The target was a cyclophilin-like domain-containing protein from Desulfovibrio.

Target sequence: MLLKLLRMSARLFLRAVFLVLLTSLPVQDAAAGPGDVQVRLLFAGQEARVVLKDTPAARGLCALLPLELTFEDYNATEKIAVLPKRLSIGESPTICDPEPGTLAYFIPWGNLAIFYRDFRLSRNLVPLGRVVSGLEALGSMQGDFLLRMERVQ

Starting minibinder sequence: DEEEERARRERRIFLIAQRELIDLADRLGKDPRRIAELEFDPDATLDEQFKEFAEGGLVDEEALKAVVRKFEREE

Predicted structure:
């Protein structure tokens, strides 16, 4: 009896220590590193940060910055804004299984999409980057809102 | 204000339906750009606008009916 409880406690303790170590670190495993291209999203006096992928489409977005766009909710899963110019896709991936924090470009509409919930595996959806901070604030916006996108120096 | 809310709700339905049809057209080897270019008209009924997706062979009528039935149940 006691030996079983000690074995369970040891395994549970190791899992708890491992989980505590993972959760006691900043939840920013996707945090930007040196040389990453970051974009600042400014909206309603708040800020979110995106790390861009190193792809032709993501570089194309970066070349359009700074931008000020009106974002709106789509299907309670993403915030979308039409870009003023279509991105050149090049060799960029064009299929995406978006997760909360995915920044993507939907080719047929020519829009940016920032996912704050899961969505289905999608064709013609080009992954551009990920939100590394401020996603909850962005996802909580009600109605249409202005959002300024600019490179972080 | 009631008209604005109705128009916003109908636009959300239109956009969701439009994206489903874009995905279907792409899977069928049709050009999704023609579907994607249709714009929401707040002065027309949803039924009138959904018929535009079928006109000119953009998508077949049975595929459109299947998509519309989904949104009618969620409505």
């Amino acid at each position: 009896m006691l030996l079983k409880l000690l074995r369970m406690s040891a395994r549970l303790f190791l899992r708890a220590v491992f989980l505590v170590l993972l959760t006691s670190l900043p939840v920013q495993d996707a945090a930007a590193g040196p040389g990453d291209v970051q974009v600042r999203l400014l909206f309603a006096g708040q800020e979110a940060r995106v790390v861009l992928k190193d792809t032709p489409a993501a570089r194309g977005l970066c070349a359009l910055l700074p931008l000020e766009l009106t974002f709106e909710d789509y299907n309670a899963t993403e915030k979308i804004a039409v870009l003023p110019k279509r991105l050149s896709i090049g060799e960029s991936p064009t299929i995406c299984d978006p997760e909360p924090g995915t920044l993507a470009y939907f080719i047929p509409w020519g829009n940016l999409a920032i996912f704050y919930r899961d969505f289905r595996l999608s064709r013609n959806l080009v992954p551009l980057g990920r939100v590394v901070s401020g996603l909850e604030a962005l996802g909580s916006m009600q109605g249409d809102f202005l959002l300024r996108m600019e490179r972080v120096q | 204000d009631e008209e604005e809310e109705r128009a916003r709700r109908e636009r959300r339905i239109f956009l969701i339906a439009q994206r489903e049809l874009i995905d279907l057209a792409d899977r069928l080897g049709k050009d999704p750009r023609r579907i994607a270019e249709l714009e929401f008209d707040p002065d027309a009924t949803l039924d009138e606008q959904f018929k535009e997706f079928a006109e000119g062979g953009l998508v077949d009528e049975e595929a459109l009916k299947a998509v519309v039935r989904k949104f009618e149940r969620e409505e």

All structures and outcomes were computed rather than measured, with each effect judged from a predicted interface.

## Variant 1: L15W, D26N, R33K

In this binder, L15W, D26N and R33K sharply reduced predicted binding relative to the template, meaning the best design so far, here the starting one. The binder's Leu15 had rested against target Tyr74 and Trp109, while its Asp26 formed a salt bridge with target Arg123 and a hydrogen bond with Asn124. Binder Arg33 had sat near the target's similarly charged Arg86.

The variant could not be placed reliably. Crowding at 15 or the missing charge at 26 may have been responsible, but the swaps were not separated.

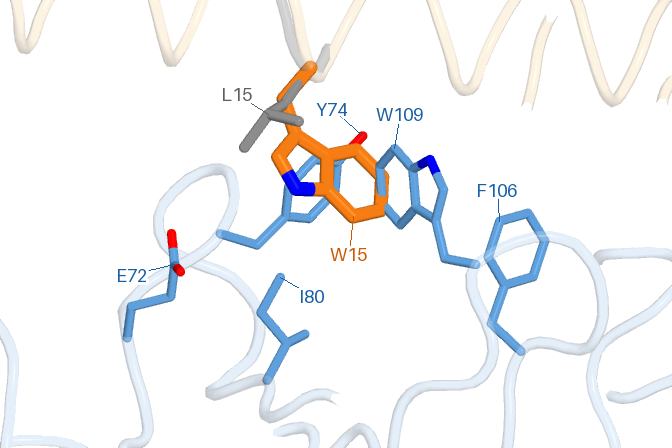
L15W laid onto the template's pose near target Tyr74, Phe106 and Trp109, with the old side chain gray, the new one orange and target residues blue. Here and below, any dashes link polar atoms that lie close in one sampled model; some don't hold up in repeat predictions, and the text doesn't count them.

## Variant 2: R11Q, I16V, R19E

The R11Q, I16V, R19E mutant looked like a large step backward in the prediction, with no dependable pose. On the binder's first helix, Arg11 had paired with target Glu72, and Ile16 had leaned on target Tyr74 and Asn75. Binder Arg19 had lain against target Tyr74, Phe106, Trp109 and Phe119 and bridged to Glu78, despite the nearby positive Arg120.

Arginine suits such a site because it offers both a flat surface to aromatic rings and a positive charge. Glutamate would probably repel target Glu78.

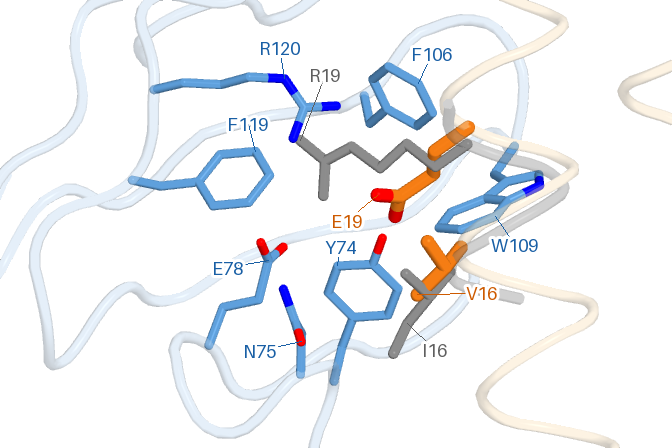
R19E and I16V on the template's pose, with target Tyr74, Asn75, Glu78 and Trp109.

## Variant 3: L15F, D23Y, R33K

The variant with L15F, D23Y and R33K was predicted to associate far less readily than the template. Binder Asp23 had formed a salt bridge with target Arg120, which tyrosine cannot replace, and phenylalanine added bulk where binder Leu15 had met target Tyr74 and Trp109. Lysine preserved the charge at 33. Without a trustworthy pose, the cause remained open.

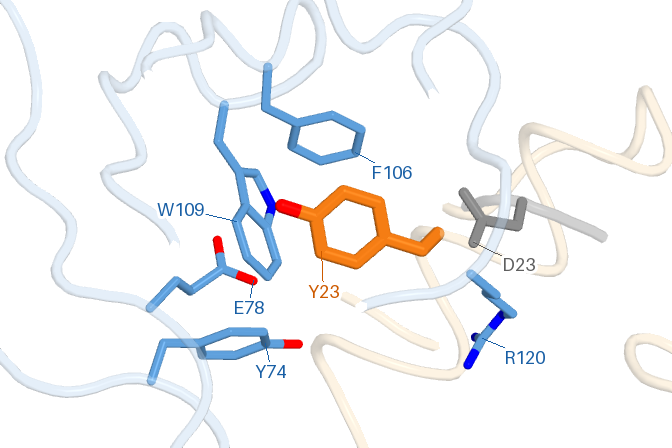
D23Y with target Arg120, Glu78 and Phe106.

## Variant 4: K51R

With K51R, the modelled binder held the target about as firmly, and the template was retained. Neither side chain at this third-helix position made lasting contact with the target, so exchanging one positive residue for another presumably changed little.

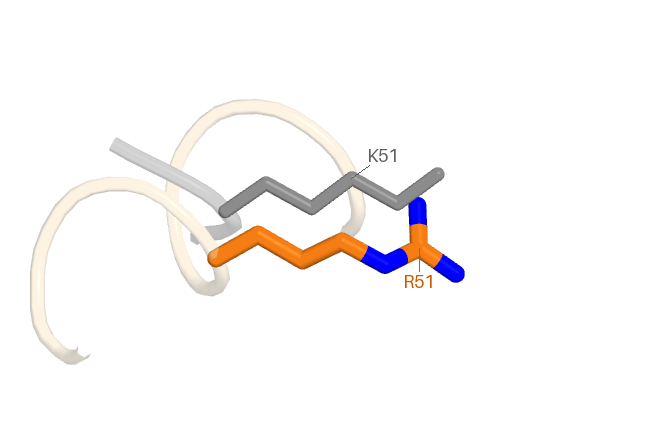
K51R, with no target residue close enough to draw.

## Variant 5: R19I, D26T, A36F

The binder carrying R19I, D26T and A36F fell far below the template in predicted binding, and its placement was uncertain. Two swaps removed the charges that had paired with target Glu78 and Arg123. The third put a large ring on the second helix, where the binder's small Ala36 had fitted against target Pro108. Lost charge pairing, crowding or both could account for the result.

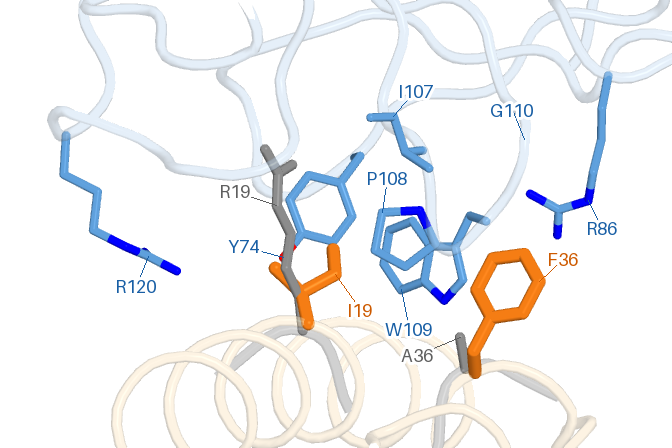
R19I and A36F on the template's pose, with target Tyr74, Pro108 and Trp109.

## Variant 6: I22V

Judged against the template, I22V conferred greatly diminished predicted binding. Binder Ile22, on the first helix, had nestled against target Phe106, Pro108 and Trp109, whereas the valine version found no convincing pose. Valine is also branched and hydrophobic, but one carbon smaller. This lone swap suggested that the patch needed the full reach of isoleucine.

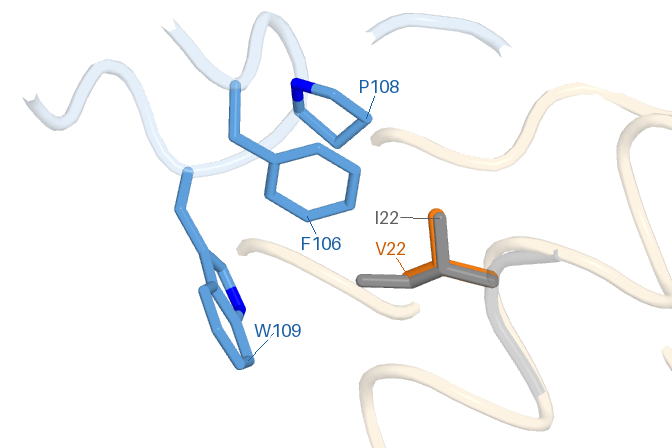
I22V on the template's pose, with target Phe106, Pro108 and Trp109.

## Variant 7: P32Y

In this binder, P32Y boosted predicted binding, and the variant became the template. Pro32, on the binder's second helix, had made no persistent contact, while Tyr32 reached target Pro108 and Asn124. Aromatic rings often sit well against proline, so the added packing was a likely source of the gain. It apparently outweighed the loss of contact between binder Ile22 and target Phe106.

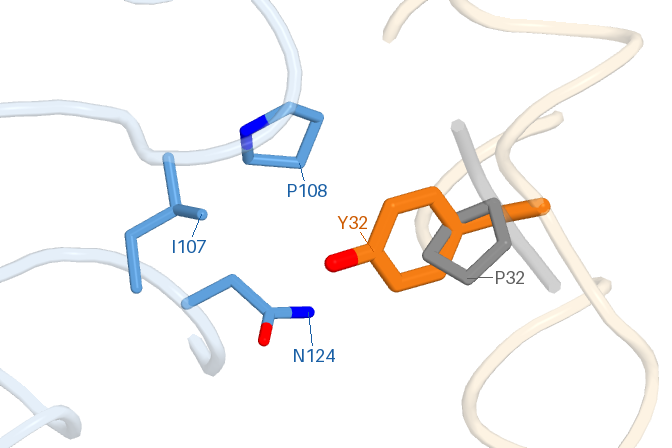
P32Y with target Ile107, Pro108 and Asn124.

## Variant 8: D23E

The D23E mutant looked like a wash in the prediction and was not adopted. Glutamate kept the salt bridge that aspartate had made with target Arg120, suggesting that either length of acid could serve. Elsewhere, binder Lys70 came near that same arginine, bringing two positive charges together.

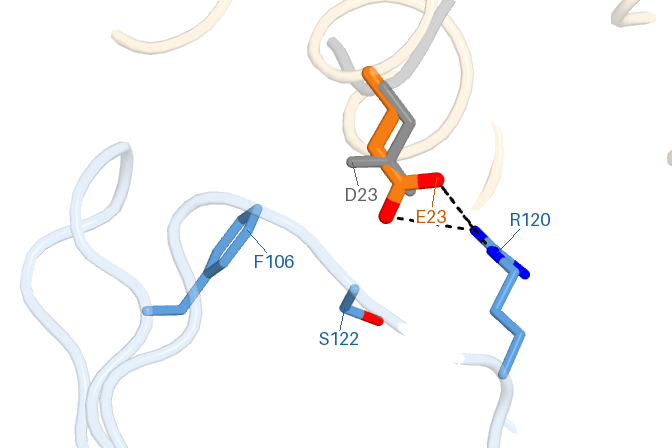
D23E with target Phe106, Arg120 and Ser122.

## Variant 9: R12Q, R27Y, E74L

The variant with R12Q, R27Y and E74L was expected to associate more readily than the template, and all three swaps were carried forward. Binder Gln12 formed a hydrogen bond to the backbone of target Asp73, where Arg12 had lacked a stable partner. Position 27 only grazed target Arg123 before and after, and binder position 74 remained out of contact.

Meanwhile, binder Glu20 lost its salt bridge to target Arg120. The new hydrogen bond may have helped, but no swap could be credited individually.

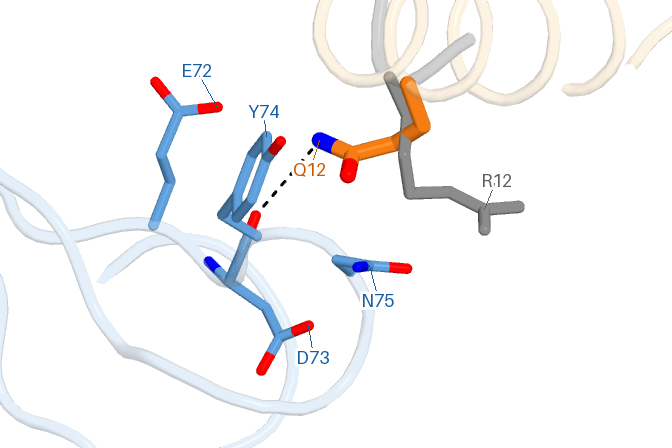
R12Q with target Glu72, Asp73, Tyr74 and Asn75.

## Variant 10: E75L

With E75L, the modelled binder held the target more firmly and became the template. The binder's last residue had no regular target partner as either glutamate or leucine, and the hydrogen bond from binder Gln12 to target Asp73 disappeared. The contacts did not explain the gain.

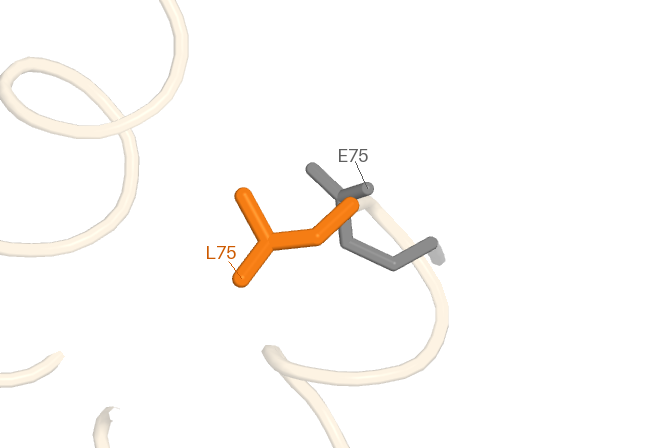
E75L, with no target residue within drawing range.

## Variant 11: R11Y, I16L, R19H

Carrying R11Y, I16L and R19H, the binder badly underperformed the template in predicted binding and had no reliable pose. Both arginines that had paired with target Glu72 and Glu78 were gone. Tyrosine is neutral, and histidine is shorter than arginine and mostly uncharged, so neither was likely to sustain those pairings. The milder swap at 16, beside target Tyr74 and Asn75, could not be judged separately.

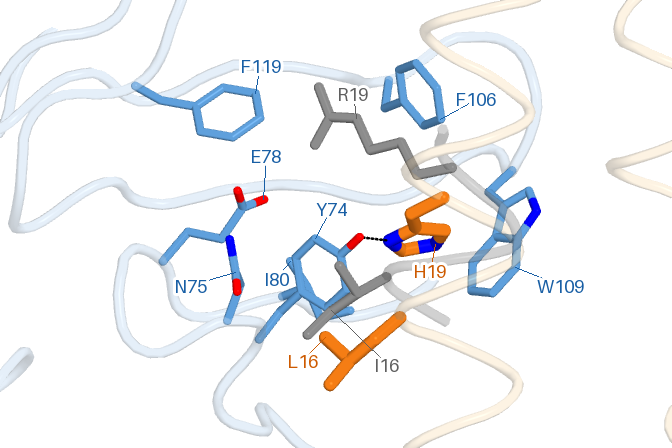
R19H and I16L with target Tyr74, Asn75, Glu78 and Trp109.

## Variant 12: Y27E

Against the template, Y27E conferred essentially no change in computed binding, so tyrosine stayed. Neither residue engaged the target consistently from this first-helix position, which may be why such different side chains were interchangeable.

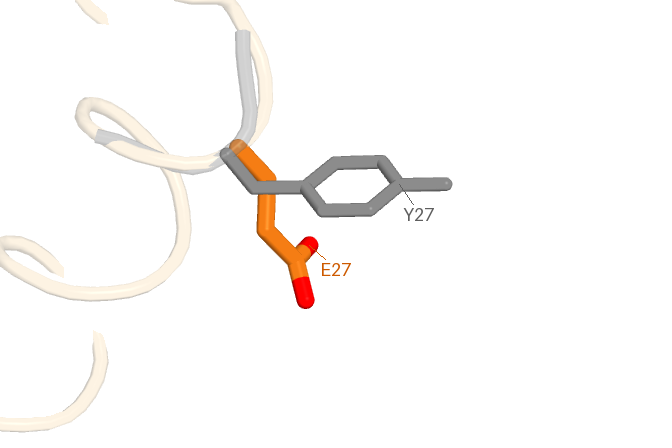
Y27E, with no target residue near enough to show.

## Variant 13: R11N, D26T, Y32S

In this binder, R11N, D26T and Y32S severely reduced predicted binding and left the pose unresolved. The swaps removed the charges facing target Glu72 and Arg123, along with the ring lying against target Pro108 and Asn124. Small neutral side chains probably could not replace those interactions, although their separate costs were unknown.

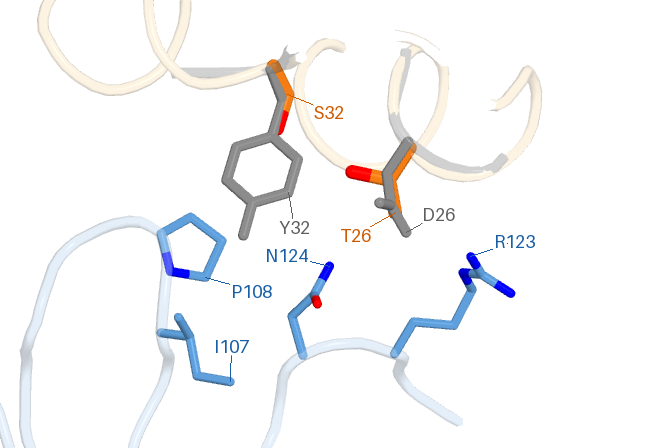
D26T and Y32S on the template's pose, with target Pro108, Arg123 and Asn124.

## Variant 14: I16R, L28R, Y32G

The I16R, L28R, Y32G mutant looked like a major setback in the prediction. Binder Arg16 kept the packing against target Tyr74 and Asn75 and added a hydrogen bond to Asn75, while binder Gln12 gained one to target Glu72. Gly32, however, lost the tyrosine's contacts with target Pro108 and Asn124.

That loss was a plausible cause, given the earlier benefit of P32Y alone. Binder position 28 had no lasting target contact in either form, though a new charge there might have disturbed the fold.

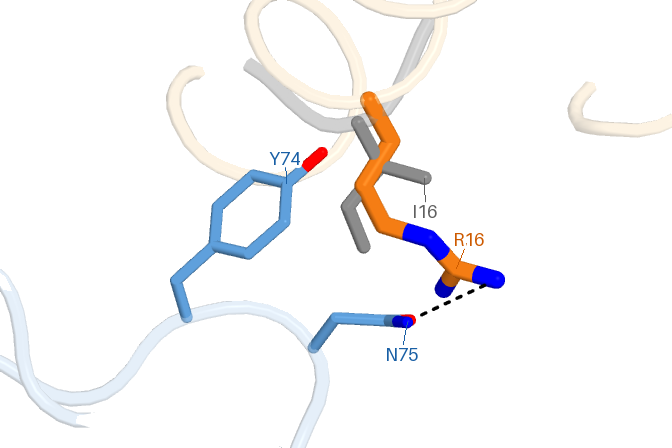
I16R with target Tyr74 and Asn75.

## Variant 15: I16L, D23E, E62A

The variant with I16L, D23E and E62A was predicted to associate more readily than the template, and replaced it. Binder Leu16 lay against target Tyr74 and Asn75 as isoleucine had, and binder Glu23 preserved the bridge to target Arg120. Position 62, on the fourth helix, stayed off the interface.

D23E alone had been neutral in an earlier template, hinting that the other swaps or the combination mattered. The unchanged contacts could not settle this.

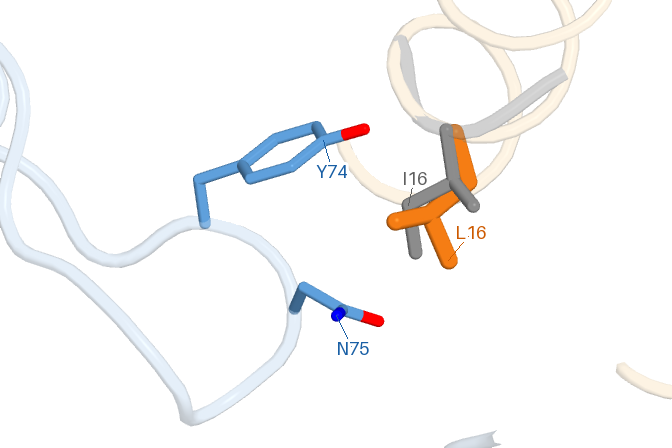
I16L with target Tyr74 and Asn75.

## Variant 16: R8E, D41N, G56Q

With R8E, D41N and G56Q, the modelled binder held the target much less firmly. These positions, in the first helix, a loop and the third helix, made no sustained target contact before or after, so the interface offered no explanation. Reversing a charge or replacing a flexible glycine might have affected the binder's own structure.

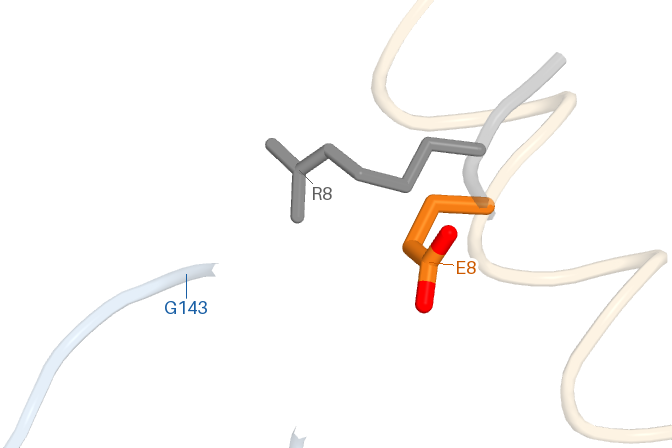
R8E with target Gly143.

## Variant 17: D41N, D47L, K51R

The binder carrying D41N, D47L and K51R roughly matched the template in predicted binding and was not kept. The loop position and both third-helix positions lacked stable target partners in either form. Since D41N was tolerated here, R8E and G56Q became the likelier causes of the preceding loss.

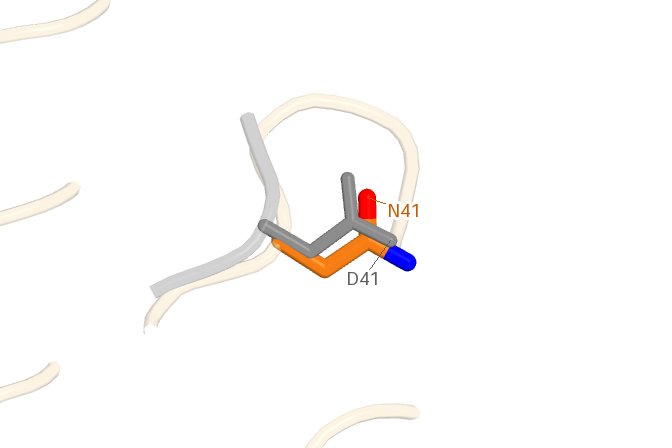
D41N, with no target residue close enough to appear.

## Variant 18: L24A, Y27E, D41N

Judged against the template, L24A, Y27E and D41N conferred far weaker predicted binding. Binder Glu27 now brushed target Arg123, while positions 24 and 41 remained without steady partners, so the contacts explained little. Y27E and D41N had each appeared in neutral variants, which cast suspicion on L24A. The leucine may have supported the first helix within the binder's fold.

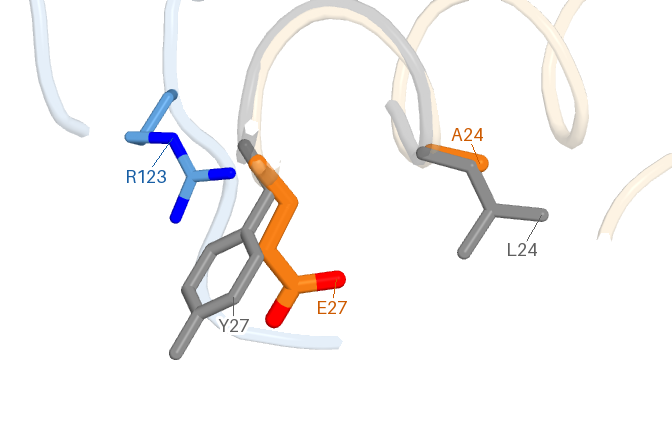
Y27E and L24A with target Arg123.

## The final design and the target's preferences

The best design was variant 15, which carried R12Q, I16L, D23E, R27Y, P32Y, E62A, E74L and E75L and was predicted to bind far better than the start.

Final sequence: DEEEERARRERQIFLLAQRELIELADYLGKDYRRIAELEFDPDATLDEQFKEFAEGGLVDEAALKAVVRKFERLL

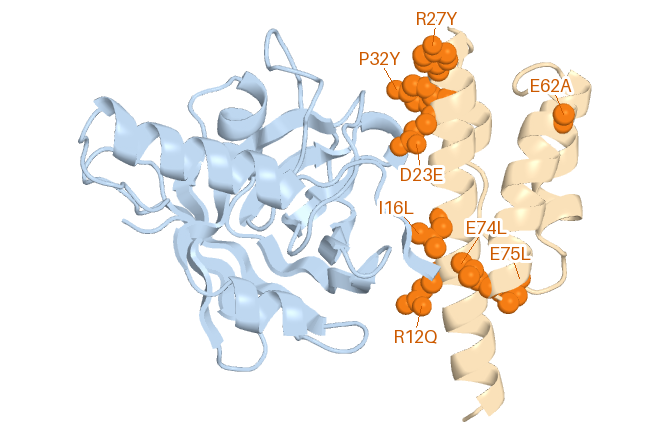
The whole final complex, with the target pale blue, the binder pale orange and side chains that differ from the start as orange spheres.

The predictions favored a first helix with closely fitted hydrophobic side chains: Leu15 against target Tyr74 and Trp109, leucine or isoleucine at 16 against target Tyr74 and Asn75, and Ile22 against target Pro108 and Trp109. Binder Gln18 added packing and a hydrogen bond to that tryptophan. From the second helix, aromatic Tyr32 and small Ala36 covered target Pro108. Single swaps gave the clearest evidence for Ile22 and Tyr32.

They also favored complementary charges, with binder Arg11 and Arg19 facing target Glu72 and Glu78, and binder acids at 23 and 26 facing target Arg120 and Arg123. In the final design, Arg19 also lay among the target's aromatic rings and formed a hydrogen bond to target Ser122.

The predictions argued against shortening Ile22 and, from combined swaps only, against removing those charges, shrinking Tyr32 or enlarging positions 15 and 36. Residues away from the interface also deserved care, since swaps there both raised and lowered predicted binding.